# A nanobody against a PemK/MazF family toxin

Our target is a type II toxin-antitoxin system PemK/MazF family toxin from a Bacillota bacterium: MKGKKMMKINKGSIYYTNMVQNEKNSTPVLVIQNNIGNEINSTTIITPIIEKEYKGKRKITHIELESLKNIRPNSIVCLEQIRTINKSELHGFVCMLKEREIRKIDKAIKISLGLN

Our starting binder is a nanobody of 126 residues: QVQLVESGGGLVQAGGSLRLSCAASGNINGDHIVGWYRQTPGSQRELVATINYKAGSSAGNTNYVDSVKGRFTISGDNAKNTVYLQMSSLKPEDTAVYYCNLVIISPSGFSAYNYWGQGTQVTVSS

Here is the predicted structure of the unmutated complex.
Amino acid sequence: MKGKKMMKINKGSIYYTNMVQNEKNSTPVLVIQNNIGNEINSTTIITPIIEKEYKGKRKITHIELESLKNIRPNSIVCLEQIRTINKSELHGFVCMLKEREIRKIDKAIKISLGLN
Amino acid sequence: QVQLVESGGGLVQAGGSLRLSCAASGNINGDHIVGWYRQTPGSQRELVATINYKAGSSAGNTNYVDSVKGRFTISGDNAKNTVYLQMSSLKPEDTAVYYCNLVIISPSGFSAYNYWGQGTQVTVSS
């Protein structure tokens, strides 16, 4: 019953999370759910931050941002793996994206989902 | 493995001050993030402040939630593997269990070790 309610979470924040059972393997994720949902729900919506390793082809779903230098220069937001997780799975706060960067992500999500 | 021990909690009158300590035992190599969180019964655990250290830097970058800006200060003493939360102008609303969190980031930046302390109670009476 400890910590039934989880951390207060904001859209545009980057956290480490254990999406695998092994607690030693935390991965960075970007919170993309709006703050009304983050306040009301026990879950949030995230997308992973991964190492850019693919050569040749640029994907519209792989987004580079200046704030990702707090992780590494070769980090990208990967919009192909949007998922819902429990807020209890978010651990270490890394940083908050700048508003311009959040708008860039929102635009990319609209395109990826065929929205205007 | 790393263990975190919080201390410095207690009972204090509104307007008073407390200094919390988070001492780490064990090996901290590389980039790492220390955060203070707080939680009241029936509520979500809330971020209070963080300090981010880059490997090879003695200075950390600090962040605060709006409700504590100007009242709380996070700082570190790397020689002692200790991070402090100096709390001033305390209000009854600051009453909570305060937890220390340590995230040690791998050299790649894509994995990390995450540690929590057991918490220290802060009670602010009116």
């Amino acid at each position: 019953m400890k910590g039934k309610k989880m951390m207060k979470i904001n859209k545009g924040s980057i956290y480490y999370t254990n999406m695998v059972q092994n607690e030693k393997n935390s991965t960075p994720v970007l919170v993309i759910q709006n703050n009304i949902g983050n306040e009301i729900n026990s879950t949030t919506i995230i997308t992973p931050i991964i190492e850019k390793e693919y050569k040749g082809k640029r994907k519209i779903t792989h987004i580079e941002l200046e704030s990702l230098k707090n992780i590494r220069p070769n980090s990208i937001v990967c919009l192909e793996q949007i998922r819902t997780i429990n807020k209890s799975e978010l651990h270490g706060f890394v940083c908050m994206l700048k508003e311009r960067e959040i708008r860039k992500i929102d635009k990319a999500i609209k395109i990826s989902l065929g929205l205007n | 493995q790393v263990q975190l021990v919080e201390s410095g909690g207690g009972l204090v009158q509104a307007g008073g001050s407390l200094r919390l300590s988070c001492a780490a035992s064990g090996n901290i190599n590389g980039d790492h993030i220390v955060g203070w969180y707080r939680q009241t019964p029936g509520s979500q655990r809330e971020l209070v402040a963080t300090i981010n250290y880059k490997a090879g830097s003695s200075a950390g970058n600090t962040n605060y939630v709006d409700s504590v800006k100007g009242r709380f200060t996070i700082s570190g003493d790397n020689a002692k593997n200790t991070v402090y939360l100096q709390m001033s102008s305390l209000k009854p609303e600051d009453t909570a269990v305060y937890y220390c969190n340590l995230v040690i980031i791998s050299p790649s930046g894509f994995s990390a070790y995450n540690y929590w302390g057991q918490g220290t109670q802060v009670t602010v009476s009116s």

Numbering runs sequentially along each chain, with no antibody scheme. Every structure here is a computed model, and every binding outcome is a prediction drawn from such models.

The site on the target includes strand residues Y16, P28, I49 to E51 and H91 to V94, a helical stretch from K69 to I71, and loop residues such as N25, S26 and R72. The binder's CDR3 lies across target Y16, with binder F110 among target P28, I49, I50, E51, R72 and S75. CDR1 touches target V94, CDR2 reaches target K69, and the framework meets target M6, M7 and F93.

We compare each variant with the running best, initially the starting design.

## The CDR loops around target Y16

We begin in CDR3, with I to Y at position 105, P to N at 107 and S to Q at 108. The combination is predicted to weaken binding. Binder I105 rests against target Y16 beforehand, and S108 makes a backbone hydrogen bond to target R72. The variant has no reliable placement, so we can only guess that added bulk or a looser loop is responsible.

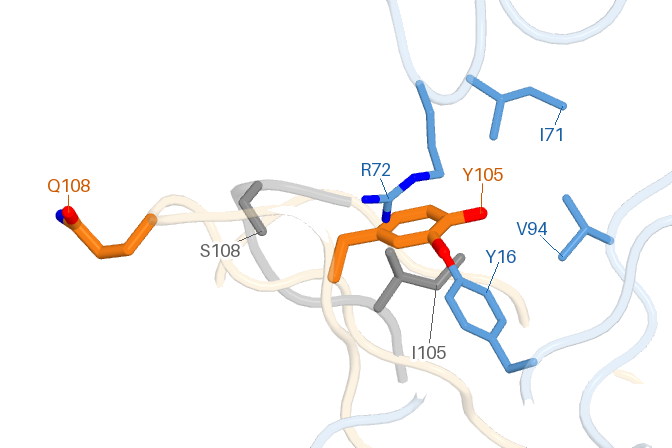
I to Y at 105 and S to Q at 108 near target Y16, I71 and R72, with old side chains gray, new ones orange and target residues blue. The close-ups each come from a single predicted structure, whose polar contacts are dashed; only those that persist from model to model count as bonds in the text.

Next come I to W at position 33, N to Y at 52 and G to Y at 109. The modelled interface deteriorates. Binder I33 originally leans on target V94, N52 grazes it, and G109 bonds through the backbone to target Y16. Three new aromatic rings may crowd these spots, though the variant's position is too uncertain to tell.

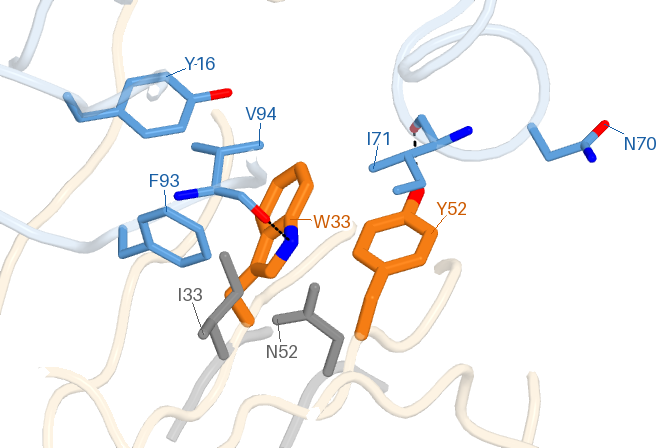
I to W at 33 and N to Y at 52, with target N70, F93 and V94.

With N to S at position 52, F to D at 110 and A to P at 112, binding is predicted to weaken. No dependable arrangement emerges. Aspartate would bring charge into the partly greasy patch that binder F110 occupies, beside target E51. Proline lacks a backbone NH, which could cost the hydrogen bond from position 112 to target S26.

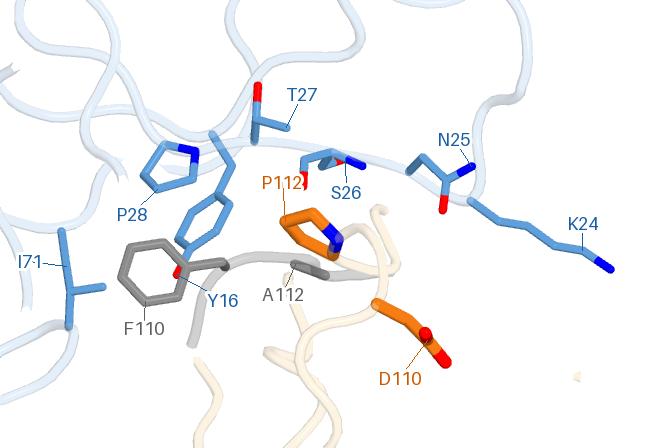
F to D at 110 and A to P at 112, overlaid on the earlier pose, with target Y16, S26 and P28.

## CDR3 along the target's strands

Now take Y to K at position 113, alone. The modelled interface improves, and this becomes the running best. The tyrosine lies against target K24, whereas the lysine finds no lasting partner. Binder N114 gains a hydrogen bond to the backbone of target H91, while binder V103 leaves target Y16 and F110 leaves target S75. The contacts do not clearly explain the gain.

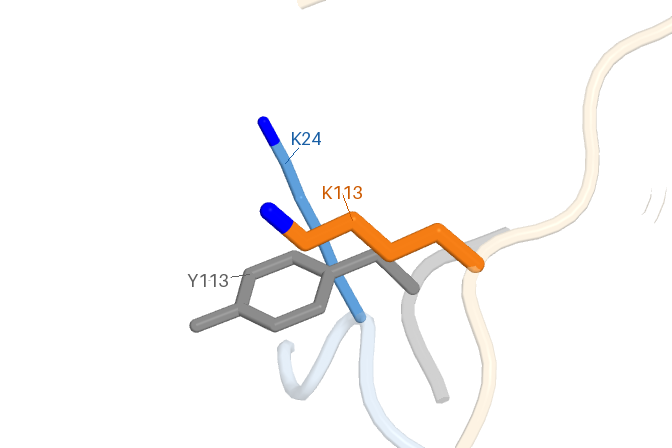
Y to K at 113, beside target K24.

To that design we add V to I at position 103, F to P at 110 and N to L at 114. Binding is predicted to strengthen greatly, and we carry all three forward. Binder I103 keeps target G92 and reaches Y16. L114 gives up a hydrogen bond to target H91 but lies against both H91 and Y16. Where F110 only skims the surface in the preceding model, P110 nestles against target P28, I50 and E51 and makes a backbone hydrogen bond to Y16.

The binder also shifts. Its D31 forms a salt bridge with target R72, its Y37 bonds to the backbone of target F93, and its I105 moves from target Y16 to I71. The backbone bonds at binder 108 and 109 disappear. Better nonpolar cover of Y16 and a stiffer loop are plausible causes, but this comparison cannot separate the mutations.

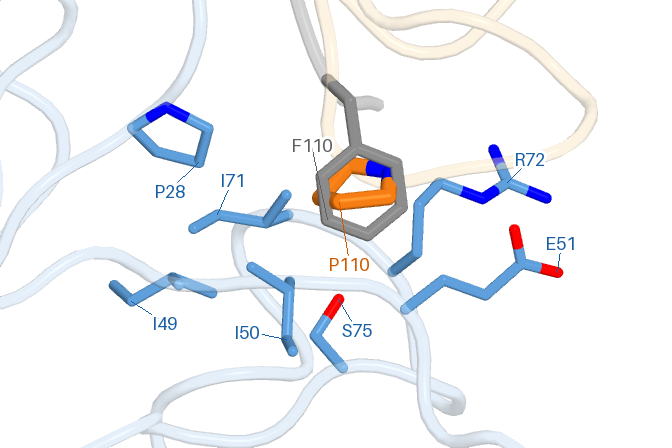
F to P at 110, with target P28, I50 and E51.

## Around target I71 and R72

In CDR1, D to T at position 31 is predicted to weaken binding sharply. Threonine touches target I71 but cannot replace the salt bridge to R72. Binder K54 and P110 lose their hydrogen bonds too, and new contacts elsewhere do not compensate. The charge pair probably helps hold the whole binder in register.

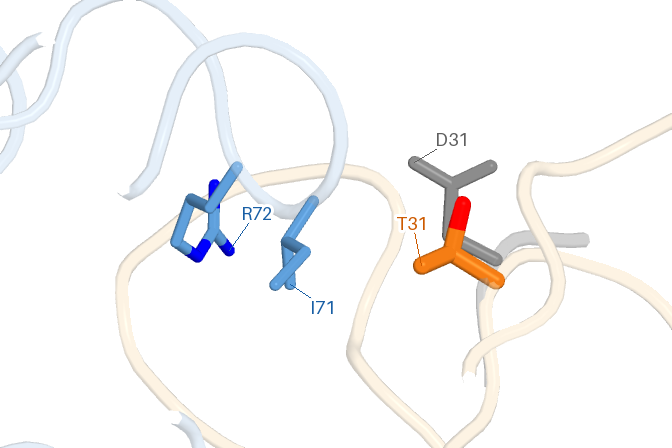
D to T at 31, with target I71 and R72.

We try I to V at position 105, S to L at 108 and P to S at 110, and the modelled interface deteriorates badly. Its geometry is unresolved. Valine may fall short of target I71 and R72, while serine gives up the rigid ring that sits against target P28 and I50. Binder S108 has little contact to lose.

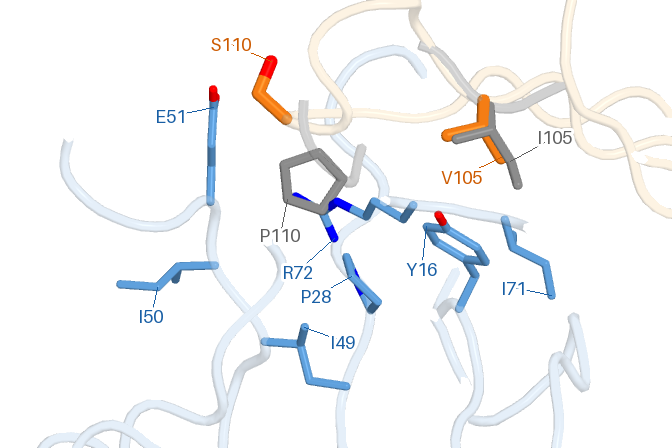
P to S at 110 and I to V at 105, with target P28, I50, I71 and R72.

## Between target H91 and I50

Reverting L to N at position 114 is predicted to weaken binding. Asparagine makes a backbone hydrogen bond with target K24 but abandons the leucine's contacts with target Y16 and H91. Since this mutation stands alone, we can credit leucine here, probably for covering those two rings.

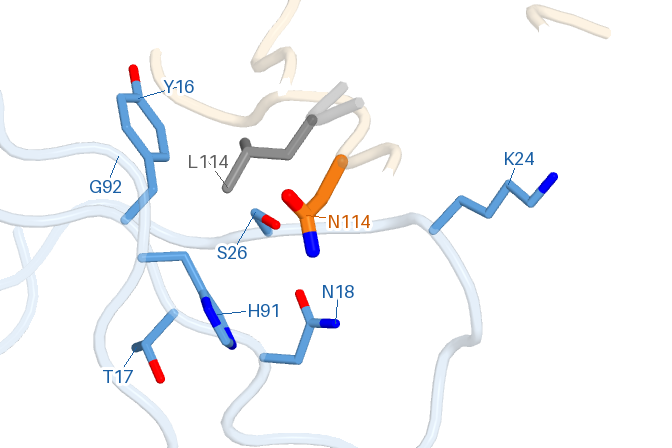
L to N at 114, with target Y16, K24 and H91.

What about G to A at position 109, P to I at 110 and L to P at 114? Predicted binding weakens considerably. Binder 109 still just brushes target R72. In a shifted pose, I110 spreads onto target I49, I71 and R72 but loses the backbone bond to Y16, and P114 trades target Y16 and H91 for N25. Broader contact at one position does not ensure a better interface.

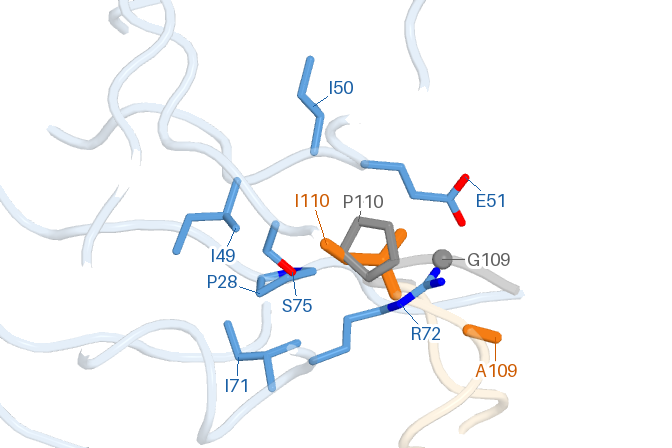
P to I at 110 and G to A at 109, with target I49, I50, I71 and R72.

## Charges on the flanks

The next variant combines K to E at position 54, S to D at 108 and K to Y at 113. Here the modelled interface deteriorates markedly. Glutamate cannot donate the lysine's hydrogen bond to the backbone of target K69, and D108 places negative charge near target E51. Y113 regains target K24, while binder L114 slips off target Y16. Any of these might contribute.

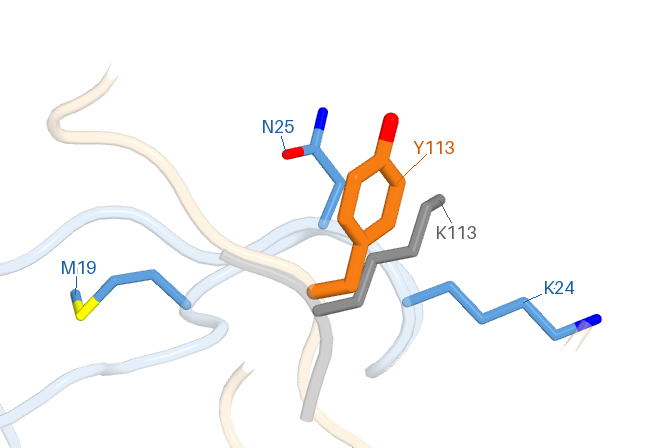
K to Y at 113, with target M19, K24 and N25.

## The CDR3 tip and its neighbors

S to G at position 106, P to F at 110 and L to H at 114 are together predicted to weaken binding greatly. Binder 106 loses its faint touch on target R72. F110 reaches target I49 and S75 without the bond to Y16, and H114 keeps target H91 but not Y16. Binder I105 returns from target I71 to Y16, and the backbone bonds at 108 and 109 reappear, suggesting a drift toward the starting arrangement.

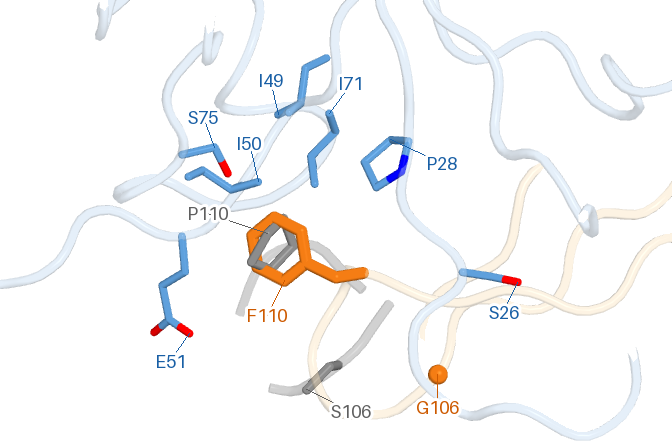
P to F at 110 and S to G at 106, with target I49, I50, E51 and S75.

Under N to D at position 52, I to V at 105 and G to D at 109, the modelled interface deteriorates severely. We get no trustworthy placement. The mutations may disturb binder N52's hydrogen bond to target N70, shorten the reach toward target I71, and restrict the turn at glycine.

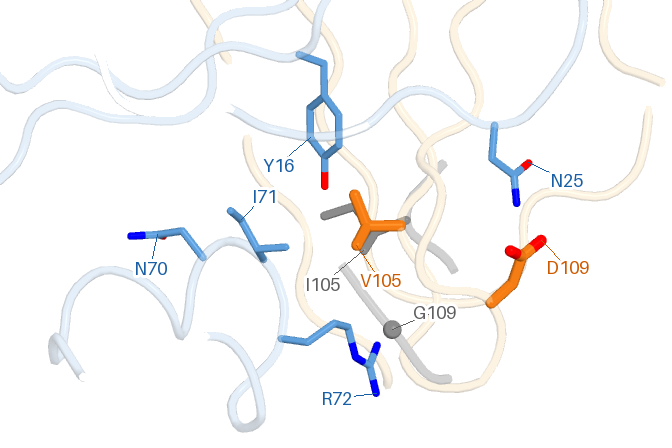
I to V at 105 and G to D at 109, overlaid on the earlier pose, with target N70, I71 and R72.

On its own, P to F at position 110 is predicted to weaken binding greatly. The proline's contacts with target Y16, P28, I50 and E51 give way to an unsettled complex. Phenylalanine is accommodated in the starting design, so the likely lesson is that this shifted arrangement depends on proline's compact shape and constrained backbone.

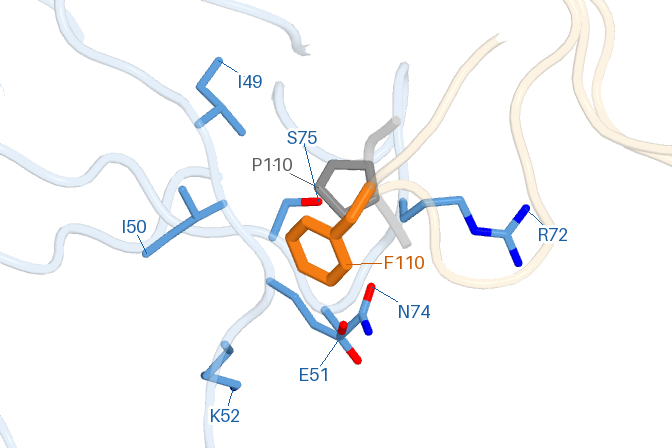
P to F at 110, overlaid on the earlier pose, with target I49, I50, E51 and R72.

## Along target N25 and S26

We turn to P to V at position 110, S to W at 111 and L to Y at 114. The modelled interface deteriorates steeply, leaving no credible pose. Besides removing the proline, this replaces binder S111, which hydrogen bonds to target N25, and L114 with large rings that may not fit.

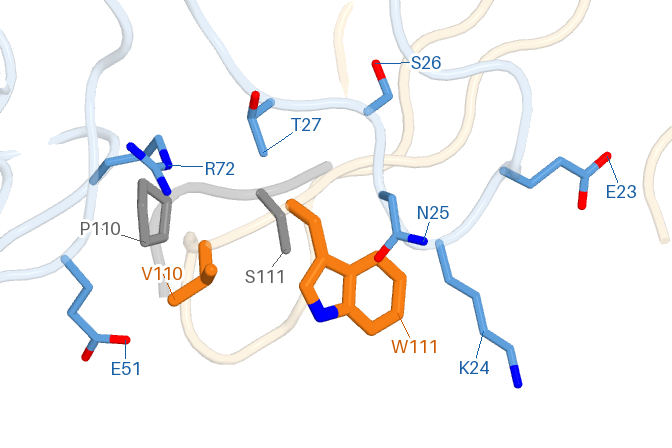
P to V at 110 and S to W at 111, with target N25, S26 and E51.

A single mutation, A to I at position 112, is predicted to weaken binding substantially. Alanine touches target Y16 while its backbone pairs with that of target S26. The variant cannot be placed reliably, and I would infer that a branched side chain prevents this close approach.

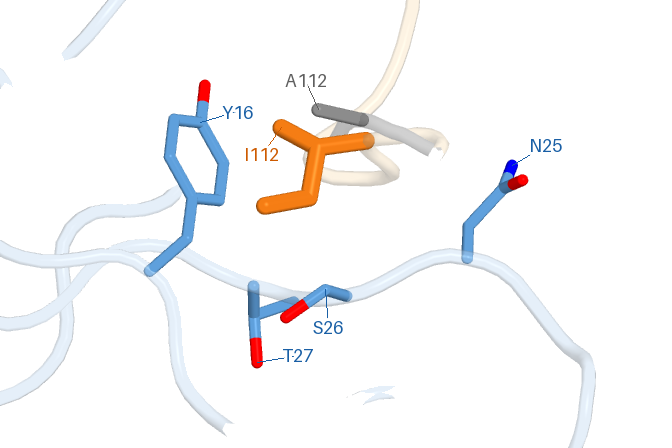
A to I at 112, overlaid on the earlier pose, with target Y16, N25 and S26.

## Across the three CDRs

For I to A at position 33, P to A at 107 and G to Q at 109, the prediction is much weaker binding. The new contacts are uncertain. Alanine may leave a gap at target V94, and the CDR3 mutations could reshape the turn where binder P107 makes a backbone bond to target R72.

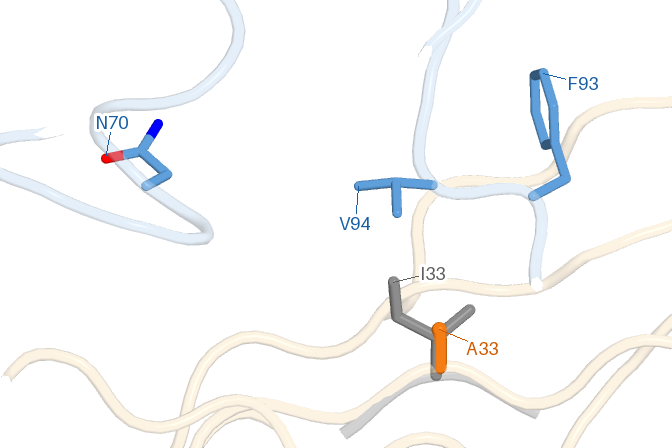
I to A at 33, with target N70, F93 and V94.

With N to F at position 52, P to F at 110 and L to D at 114, the modelled interface deteriorates heavily. Binder F52 loses the hydrogen bond to target N70. F110 makes its backbone bond to target T27 instead of Y16, and D114 bonds to target H91 but leaves Y16. The binder slides, taking its I33 off target V94. The new polar contacts apparently cannot repay these losses.

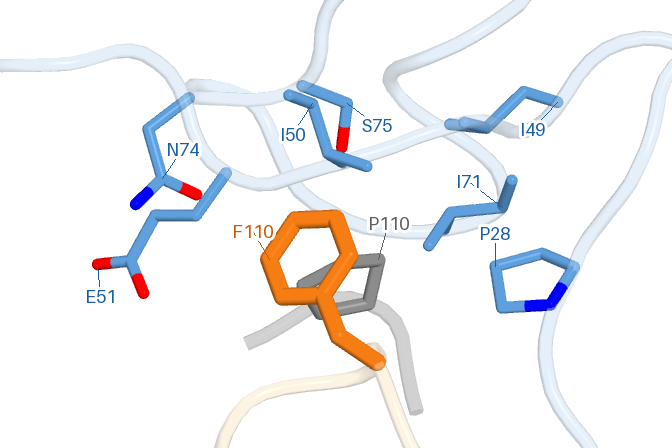
P to F at 110, with target I49, I50, E51 and S75.

Combining K to E at position 54, P to F at 110 and L to N at 114 is predicted to weaken binding by a wide margin. No stable placement is found. The replaced residues engage target K69, Y16 and H91, and the mutations at 110 and 114 are each unfavorable alone, so the glutamate's share is unknown.

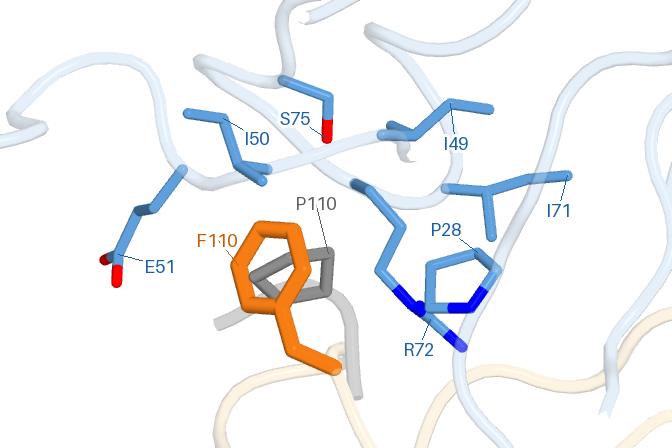
P to F at 110, with target P28, I50, E51 and R72.

## What this target wants

The best design overall carries V to I at 103, F to P at 110, Y to K at 113 and N to L at 114. It is predicted to bind much more strongly than the start, with moderate confidence in the modelled interface.

Its sequence is: QVQLVESGGGLVQAGGSLRLSCAASGNINGDHIVGWYRQTPGSQRELVATINYKAGSSAGNTNYVDSVKGRFTISGDNAKNTVYLQMSSLKPEDTAVYYCNLIIISPSGPSAKLYWGQGTQVTVSS

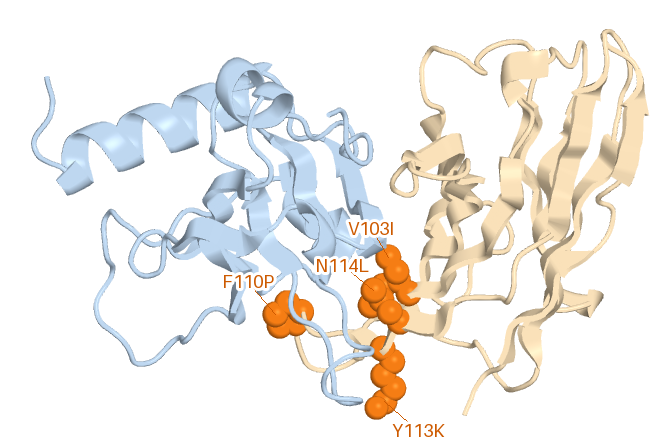
The final complex, with the target pale blue, the binder pale orange and side chains that differ from the start as orange spheres.

The predictions favor a close, mostly nonpolar fit around target Y16. On the binder, that means proline at 110, a small alanine at 112 and leucine at 114, which also covers target H91. They favor aspartate at binder 31, opposite target R72, and lysine over tyrosine at 113, for reasons that remain unclear.

With evidence only from combined mutations, they also favor isoleucine at binder 33, 103 and 105, against target V94, Y16 and I71 respectively. The same caution applies to the hydrogen-bonding binder residues N52, K54 and S111, and to P107 and G109 in the turn.

In these models, the things to avoid are extra bulk at binder 110 and 112, loss of the salt bridge, and trading nonpolar cover of target Y16 for a hydrogen bond.